Mutating an antibody Fv against a Moraxella lincolnii helix-hairpin-helix protein

The starting design was an antibody Fv set against two helices of its target and the loop between them. The target was a helix-hairpin-helix DNA-binding motif class 1 domain-containing protein from Moraxella lincolnii, possibly just one domain of it.

Target: MVVIIATINAMLTYTPLMLTSLLKSDCMQYDEQHRPMVNINRADEATLTTLEGIGSSKAQAIILYREMFGGFANVDELAKVKGIGQKTVDNNRDRLSVID

Starting Fv: VH: EVQLVESGGGLIQPGGSLRLSCVVSGFTIRRYRISWIRQAPGKGLEWVSVINRAGKTYYADSVKGRFTISRDSSQNTLYLQMNSLRAEDTAVYYCARINGTLDAWGQGTLVTVSS VL: DIQMTQSPSPLSASVGDRVTITCQASQDIDNHLNWYQQKPGKAPKLLIHDASNLQAGVPSRFSGSGSGTDFTFTISSLQPEDIATYYCQQDETPYWTFGGGTKVEIK

Here is the predicted structure of the unmutated complex.
Amino acid sequence: MVVIIATINAMLTYTPLMLTSLLKSDCMQYDEQHRPMVNINRADEATLTTLEGIGSSKAQAIILYREMFGGFANVDELAKVKGIGQKTVDNNRDRLSVID
Amino acid sequence: EVQLVESGGGLIQPGGSLRLSCVVSGFTIRRYRISWIRQAPGKGLEWVSVINRAGKTYYADSVKGRFTISRDSSQNTLYLQMNSLRAEDTAVYYCARINGTLDAWGQGTLVTVSS
Amino acid sequence: DIQMTQSPSPLSASVGDRVTITCQASQDIDNHLNWYQQKPGKAPKLLIHDASNLQAGVPSRFSGSGSGTDFTFTISSLQPEDIATYYCQQDETPYWTFGGGTKVEIK
């Protein structure tokens, strides 16, 4: 999924492919994956809940975890948070960061 | 190539003080939580203290008020200042990196508190 | 504090035996339970994290299971090099605790 994020950025410079996608109207749905990065060490609850599978309860758990342990060393550490597994991390990998 | 190397252990009398050092390489000490764990001769593992990424510290009840964990990011070094040492503090002291879990350990340094 | 009760200790078994070690937490720790192997004179080595996840490079004969308060560590076929003391450890809170250890011996 990280490769797809880099590919999405490259797709914004892929003028020939963008023209083809615009003709099929698929470009608008694919642009959905270009959503802002979420820094899990700094984001507020509202921002965290924009992640797939992360509601208010899990967002609060993320905030509690980073306060208790001084932040996440990498995005995979998110799976240590109560109720969050590796699948949830992988599903959101293209939007997750631990630095600005 | 992650390495942690403890030093500063030795023989000390009850009531004395000692400072342990743990020099790390292969990673930047500030990026991870780092812990001290000890093991009395012939006994099990006992967690002692941890410093988190933000510099917040936690201590086992048995050492609280007597031990201070700290780090020097410029020297990639963790410290444990041990004051008011007691016979029950006799142990091999390990430093260990937390990358989710304790995934890398030093070989330990022996502290003996005896008259 | 979360107390970790580990059994049996010690444990004697033959090469090829299935070995089972249990760990019980005094309160719910979800899956935040790790298993370490310590050979004589050496630092502990992480084998299993988060109850059931095998650390890279660890032989597949090692496994873990459980959640909540009751956890199990298994060696499916004991090998001579598995002589060691095994520890469980909770990391649910910043105040970590280890089990008392299980010394595994070959008879």

H: and L: mark the heavy and light chains, each numbered sequentially, and unprefixed residues are the target's. All structures and outcomes here were computed, with the predicted interface as the basis for comparison, and none was measured.

H:R31, H:Y32, H:N52, H:R53 and H:N99 lined the G70 to N74 loop. H:R33 reached Y65, F69 and E77, while H:Y58 and L:P94 met M68. L:D50 and L:D91 formed salt bridges with K80. Each trial mutated the parent sequence, meaning the best design up to that point.

With H:N99S and L:L33V, the first trial likely ranked above the parent sequence as a binder, and both were carried forward. In CDR-H3, serine gave up asparagine's hydrogen bond to N74, and H:R53 left A73. L:33 had no steady target contact either way, so the contacts did not explain the gain.

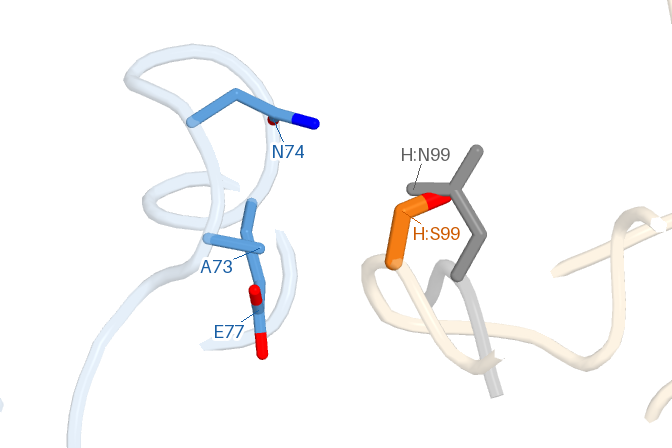
H:N99S near A73, N74 and E77, with the old side chain gray, the new one orange and target residues blue. Throughout, dashed lines are the polar contacts of just the one model drawn; the text counts only contacts that most of the models share.

Trial 2 examined H:N52W with H:S99T, and predicted binding was greatly diminished. The complex could not be modelled with confidence. H:N52, in CDR-H2, had rested against F69 and G70, where an indole may not have fitted, while H:S99 had only grazed the target.

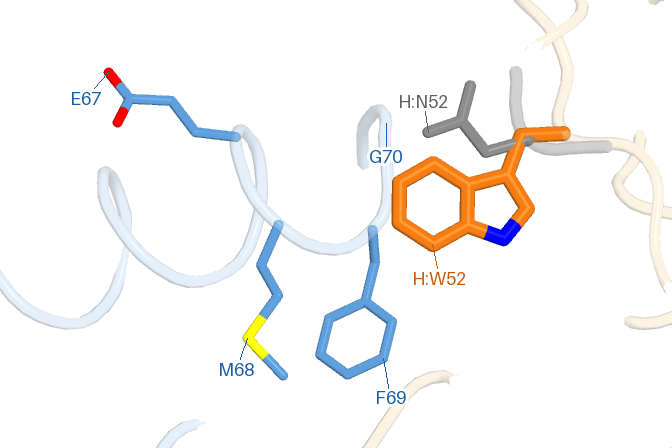
H:N52W beside M68, F69 and G70.

The predicted affinity conferred by L:D91N and L:E92L in trial 3 trailed far behind that of the parent sequence. No reliable pose emerged. The pair removed two negative charges from CDR-L3, and losing L:D91's salt bridge to K80 seemed the likelier cause, since L:E92 had hardly met M68 and F69.

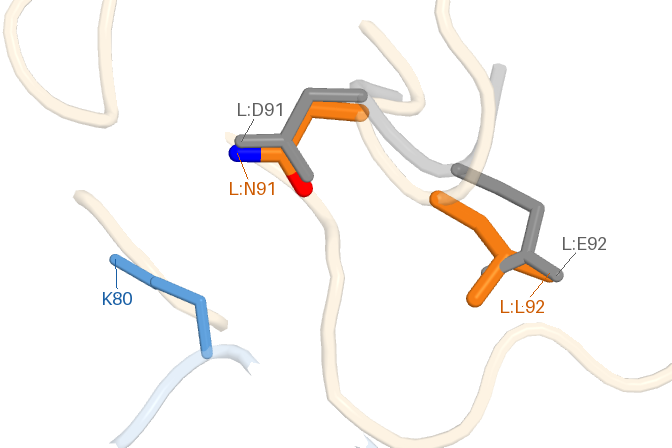
L:D91N and L:E92L with K80.

What H:N52Y and H:R53L did to modelled binding in trial 4 was weaken it severely, leaving the pose uncertain. H:R53 had lain along G70, G71 and F72 and hydrogen-bonded to the F72 backbone. Leucine's side chain cannot make that bond, and tyrosine may have crowded the neighbouring position.

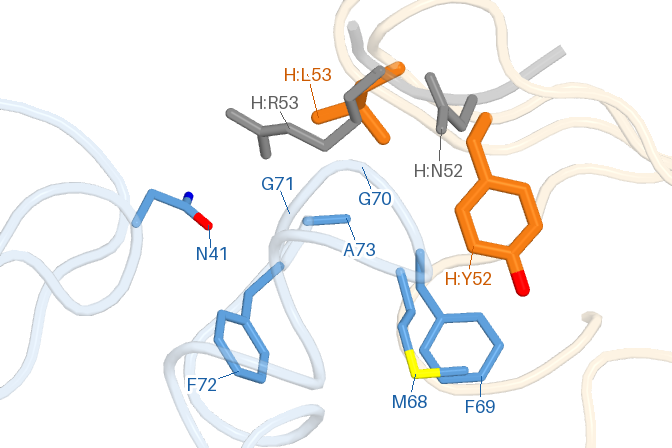
H:N52Y and H:R53L by the stretch from M68 to A73.

Against the parent sequence, the H:Y32W and L:P94L variant of trial 5 lost on predicted affinity. Tryptophan in CDR-H1 still covered A73, and leucine in CDR-L3 still met M68 and F69. K80 gained contacts with L:N34 and L:D91, but H:N52 slipped off G70, so the larger side chains may have shifted the fit.

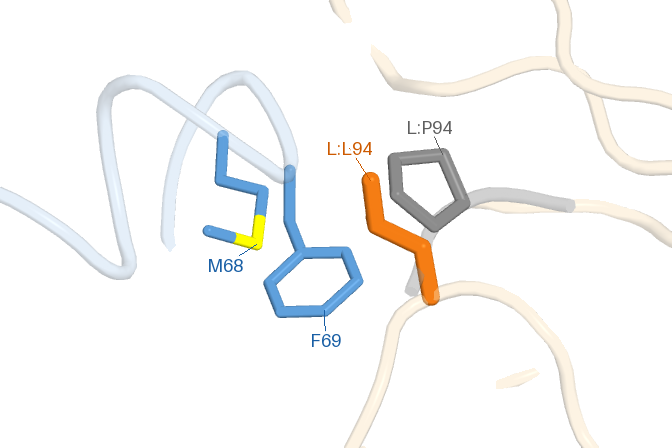
L:P94L against M68 and F69.

With H:A54R and L:E92Y, trial 6 likely ranked far above the parent sequence, and both mutations were kept. Alanine in CDR-H2 had scarcely reached G70, whereas arginine lay against it and formed a salt bridge with E67, despite the like charge of R66 nearby. Tyrosine at L:92 stayed as peripheral as glutamate had been. That pointed to the arginine, though it was not tested alone.

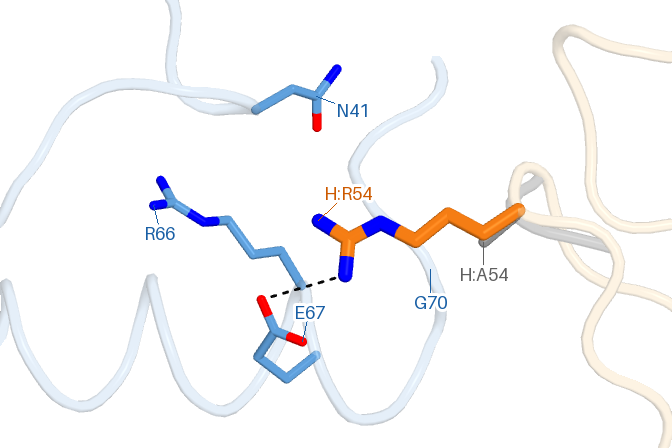
H:A54R with N41, R66, E67 and G70.

Trial 7 examined H:N52F with L:D30S, and expected binding dropped sharply. The Fv had no dependable placement. Phenylalanine put a ring where the small amide had met F69 and G70, and serine removed the CDR-L1 charge that had paired with K82. Either could have been responsible.

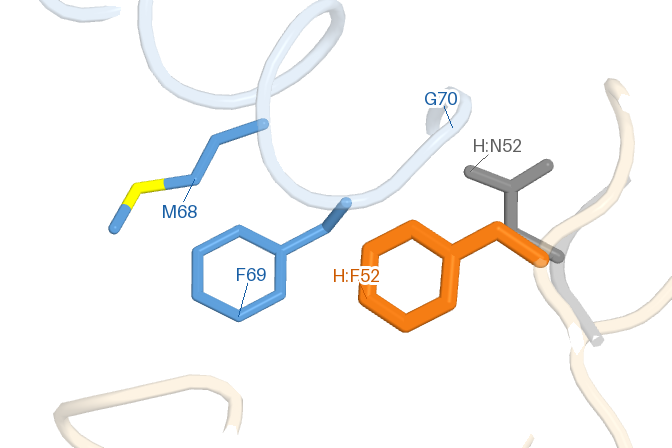
H:N52F beside M68, F69 and G70.

The computed affinity from H:S99G and H:G100S in trial 8 fell short of that of the parent sequence. Both CDR-H3 positions still only brushed the target. Elsewhere, L:H32 settled against K80, but H:R53 left G71 and H:R54 traded its E67 salt bridge for a hydrogen bond to the R66 backbone. Moving the glycine may have altered how the heavy chain sat.

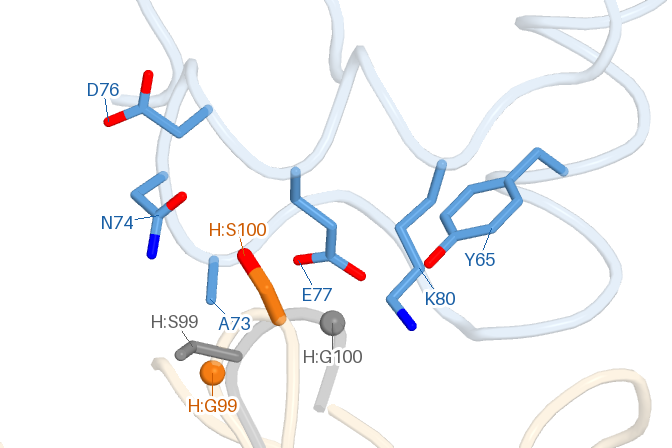
H:S99G and H:G100S near A73, N74, D76, E77 and K80.

In trial 9, H:N52A and L:Y92R greatly weakened predicted binding. No convincing complex was obtained. Alanine could not have crowded F69 and G70, so H:52 may have needed asparagine's particular shape and polarity. The arginine, however, also added positive charge next to L:D91, a partner of K80.

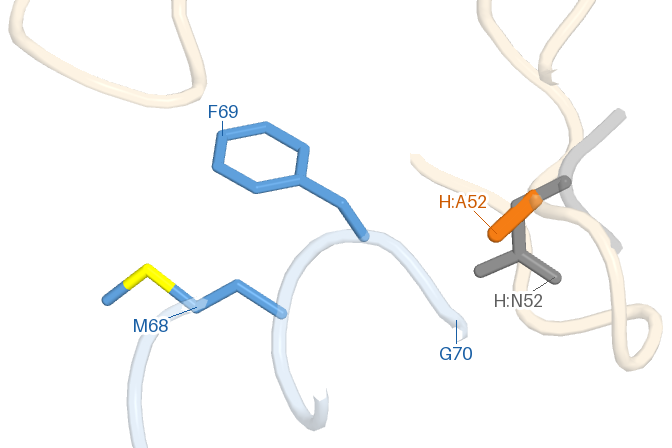
H:N52A beside M68, F69 and G70.

Against the parent sequence, trial 10's H:N52H and H:S99N lost heavily on predicted affinity, with the pose unresolved. H:S99N merely restored a residue the starting design had accommodated, so suspicion fell on histidine, which seemed a poor substitute against F69 and G70 despite being polar.

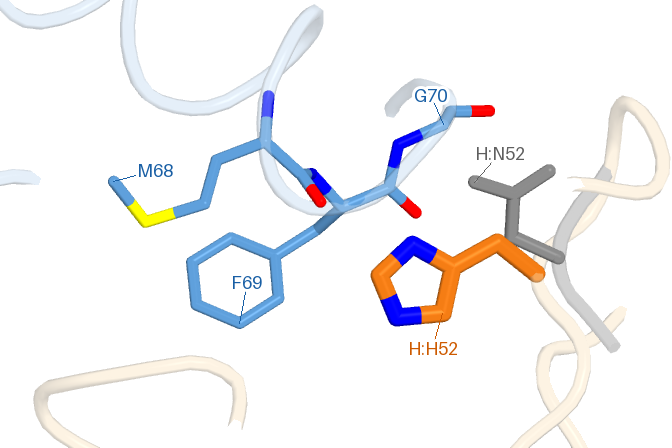
H:N52H beside M68, F69 and G70.

With H:R33L and L:D30G, trial 11 likely ranked far below the parent sequence. Leucine in CDR-H1 kept the contact with F69 but could not pair with E77, and glycine lost the salt bridge to K82. H:N52 and H:R53 found new hydrogen bonds to the target backbone, while contacts with F72 and A73 disappeared. The new bonds apparently could not make up for these losses.

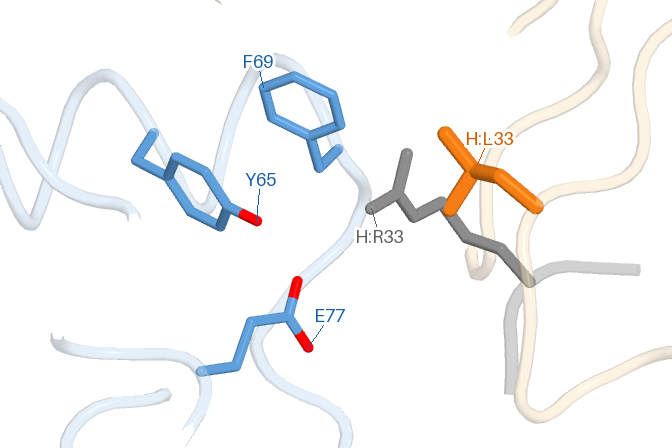
H:R33L with Y65, F69 and E77.

Trial 12 examined H:R53K with L:D91Q, and modelled binding was much reduced. No trustworthy pose resulted. Lysine kept the charge but lacked arginine's flat guanidinium group for lying along G70 to F72, and neutral glutamine could not form a salt bridge with K80. Their effects could not be separated.

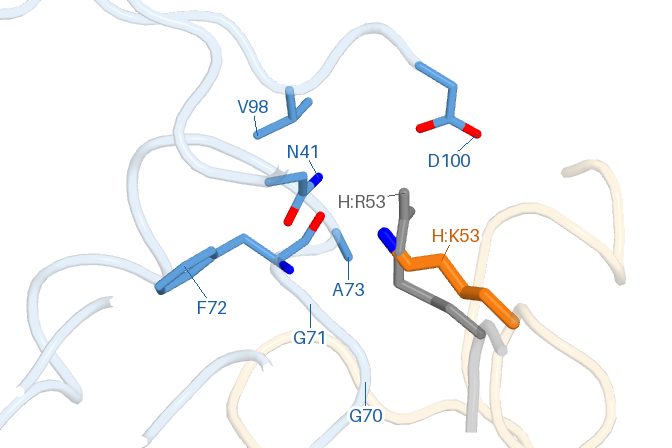
H:R53K laid onto the earlier design's pose, near G70, G71, F72 and A73.

The expected affinity given by H:R33M and H:S99G in trial 13 lagged far behind that of the parent sequence. Glycine stayed marginal, and methionine, like leucine, held F69 but lost E77, suggesting that hydrophobic contact was only part of arginine's job. H:R53 also left F72 and L:D30 parted from K82, although L:H32 came against K80.

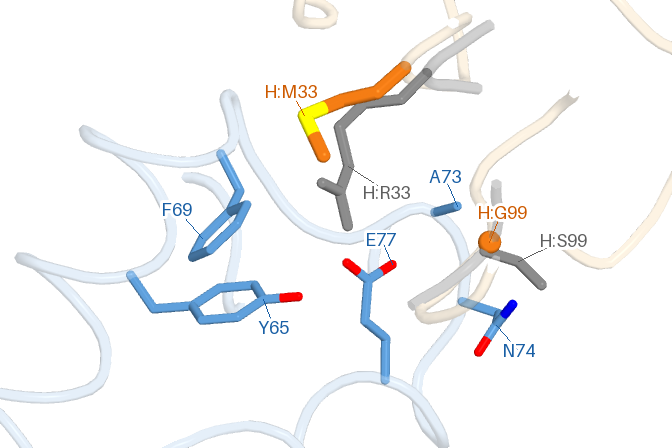
H:R33M and H:S99G with Y65, F69, A73, N74 and E77.

What H:N52S and H:R53T did in trial 14 was severely weaken predicted binding. The Fv could not be placed reliably. Both replacements were polar but shorter, and may have left too little surface against F69 through F72.

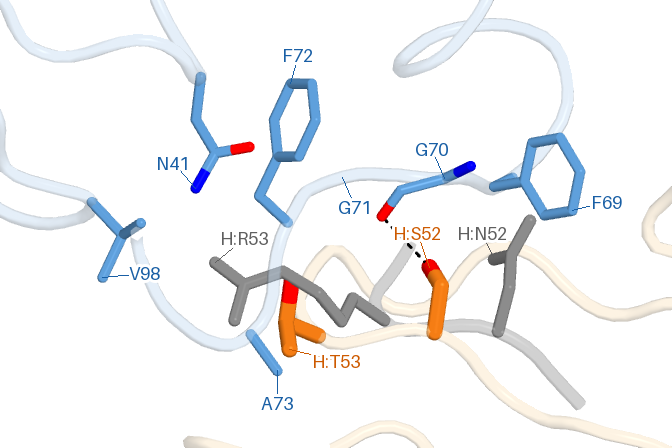
H:N52S and H:R53T by F69, G70, G71 and F72.

Against the parent sequence, the H:R53Y and H:G100L variant of trial 15 lost by a wide margin on computed affinity. Tyrosine lay on F72 and A73 instead of the glycines, and leucine pressed on D76 and K80, hydrogen-bonding to the latter through its backbone. H:N52 left G70 and bonded to the F69 backbone, H:Y32 left A73, and H:R54 swung from E67 to N41. The new contacts seemed to come at the cost of better ones.

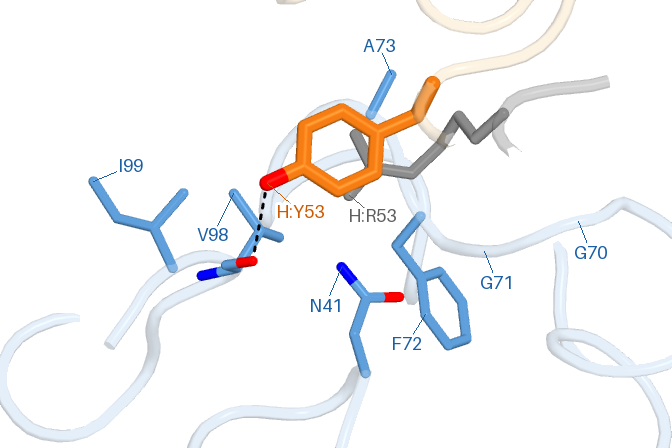
H:R53Y near G70, G71, F72 and A73.

With H:I34V and L:W96L, trial 16 likely ranked above the parent sequence, and both were retained. Neither position, in CDR-H1 and CDR-L3 respectively, contacted the target steadily before or after, but H:S99 gained a hydrogen bond to N74. The smaller side chains may have let the loops settle differently.

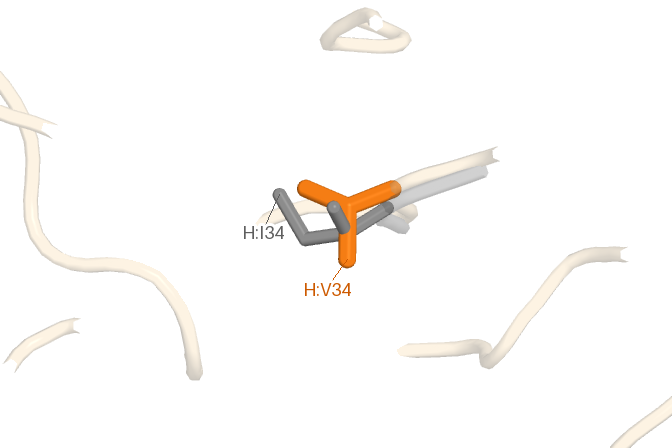
H:I34V, with no target residue close enough to draw.

Trial 17 examined H:Y32R with H:G100I, and predicted binding fell steeply. Arginine kept tyrosine's contact with A73. Isoleucine pushed against D76, E77 and K80, a charged patch that glycine had only skirted, and both the H:R54 salt bridge to E67 and the H:S99 bond to N74 broke. As with serine and leucine, a side chain at H:100 may have displaced the heavy chain.

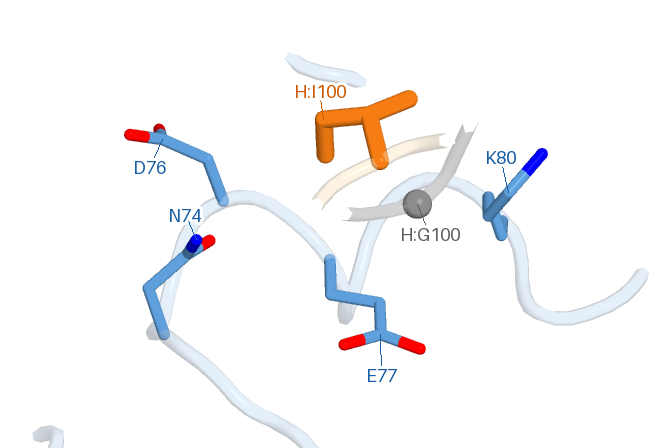
H:G100I against N74, D76, E77 and K80.

The predicted affinity conferred by H:R53S and L:D91E in trial 18 trailed that of the parent sequence. Serine hydrogen-bonded to the G70 backbone but lost arginine's packing along G70 to F72. Glutamate kept the negative charge yet lost the K80 salt bridge, suggesting that side-chain length mattered as well.

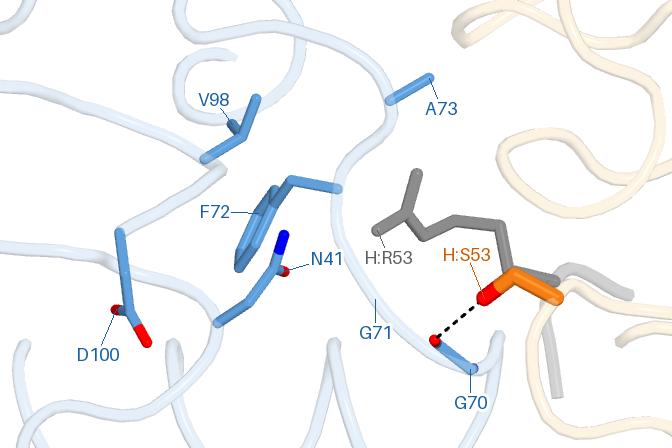
H:R53S near G70, G71, F72 and A73.

The best design came from trial 16 and carried H:I34V, H:A54R, H:N99S, L:L33V, L:E92Y and L:W96L. It was predicted to bind far better than the start, with a confidently modelled interface.

Final Fv: VH: EVQLVESGGGLIQPGGSLRLSCVVSGFTIRRYRVSWIRQAPGKGLEWVSVINRRGKTYYADSVKGRFTISRDSSQNTLYLQMNSLRAEDTAVYYCARISGTLDAWGQGTLVTVSS VL: DIQMTQSPSPLSASVGDRVTITCQASQDIDNHVNWYQQKPGKAPKLLIHDASNLQAGVPSRFSGSGSGTDFTFTISSLQPEDIATYYCQQDYTPYLTFGGGTKVEIK

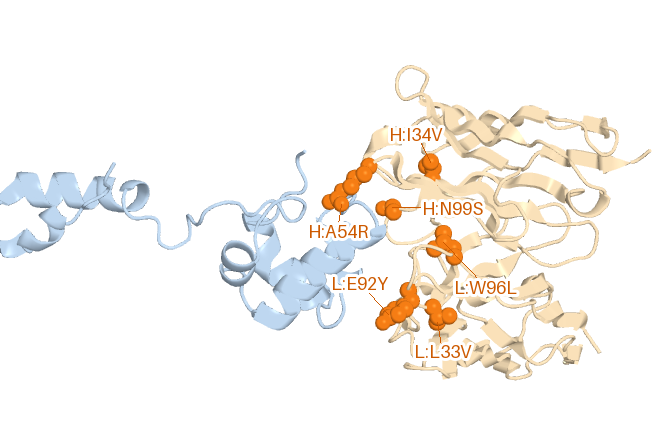
The whole final complex, with the target pale blue, the Fv pale orange and side chains that differ from the start as orange spheres.

Because mutations came in pairs, the lessons for single positions remain inferences. Along F69 to F72, the predictions favored asparagine at H:52 and arginine at H:53. They also favored matching the surrounding charges, with arginine at H:33 for E77, arginine at H:54 for E67, and aspartate at L:91 alongside L:D50 for K80. H:Y32 on A73, L:P94 on M68 and F69, and a small polar H:S99 at N74 completed the interface.

The predictions argued against replacing H:N52 with anything tried, larger or smaller, against purely hydrophobic residues at H:33, against neutralizing or lengthening L:D91, and against any of the side chains tried in place of H:G100. Overall, they favored a close fit to the target's glycine loop, held by well-placed salt bridges, over extra bulk that made new contacts while displacing existing ones.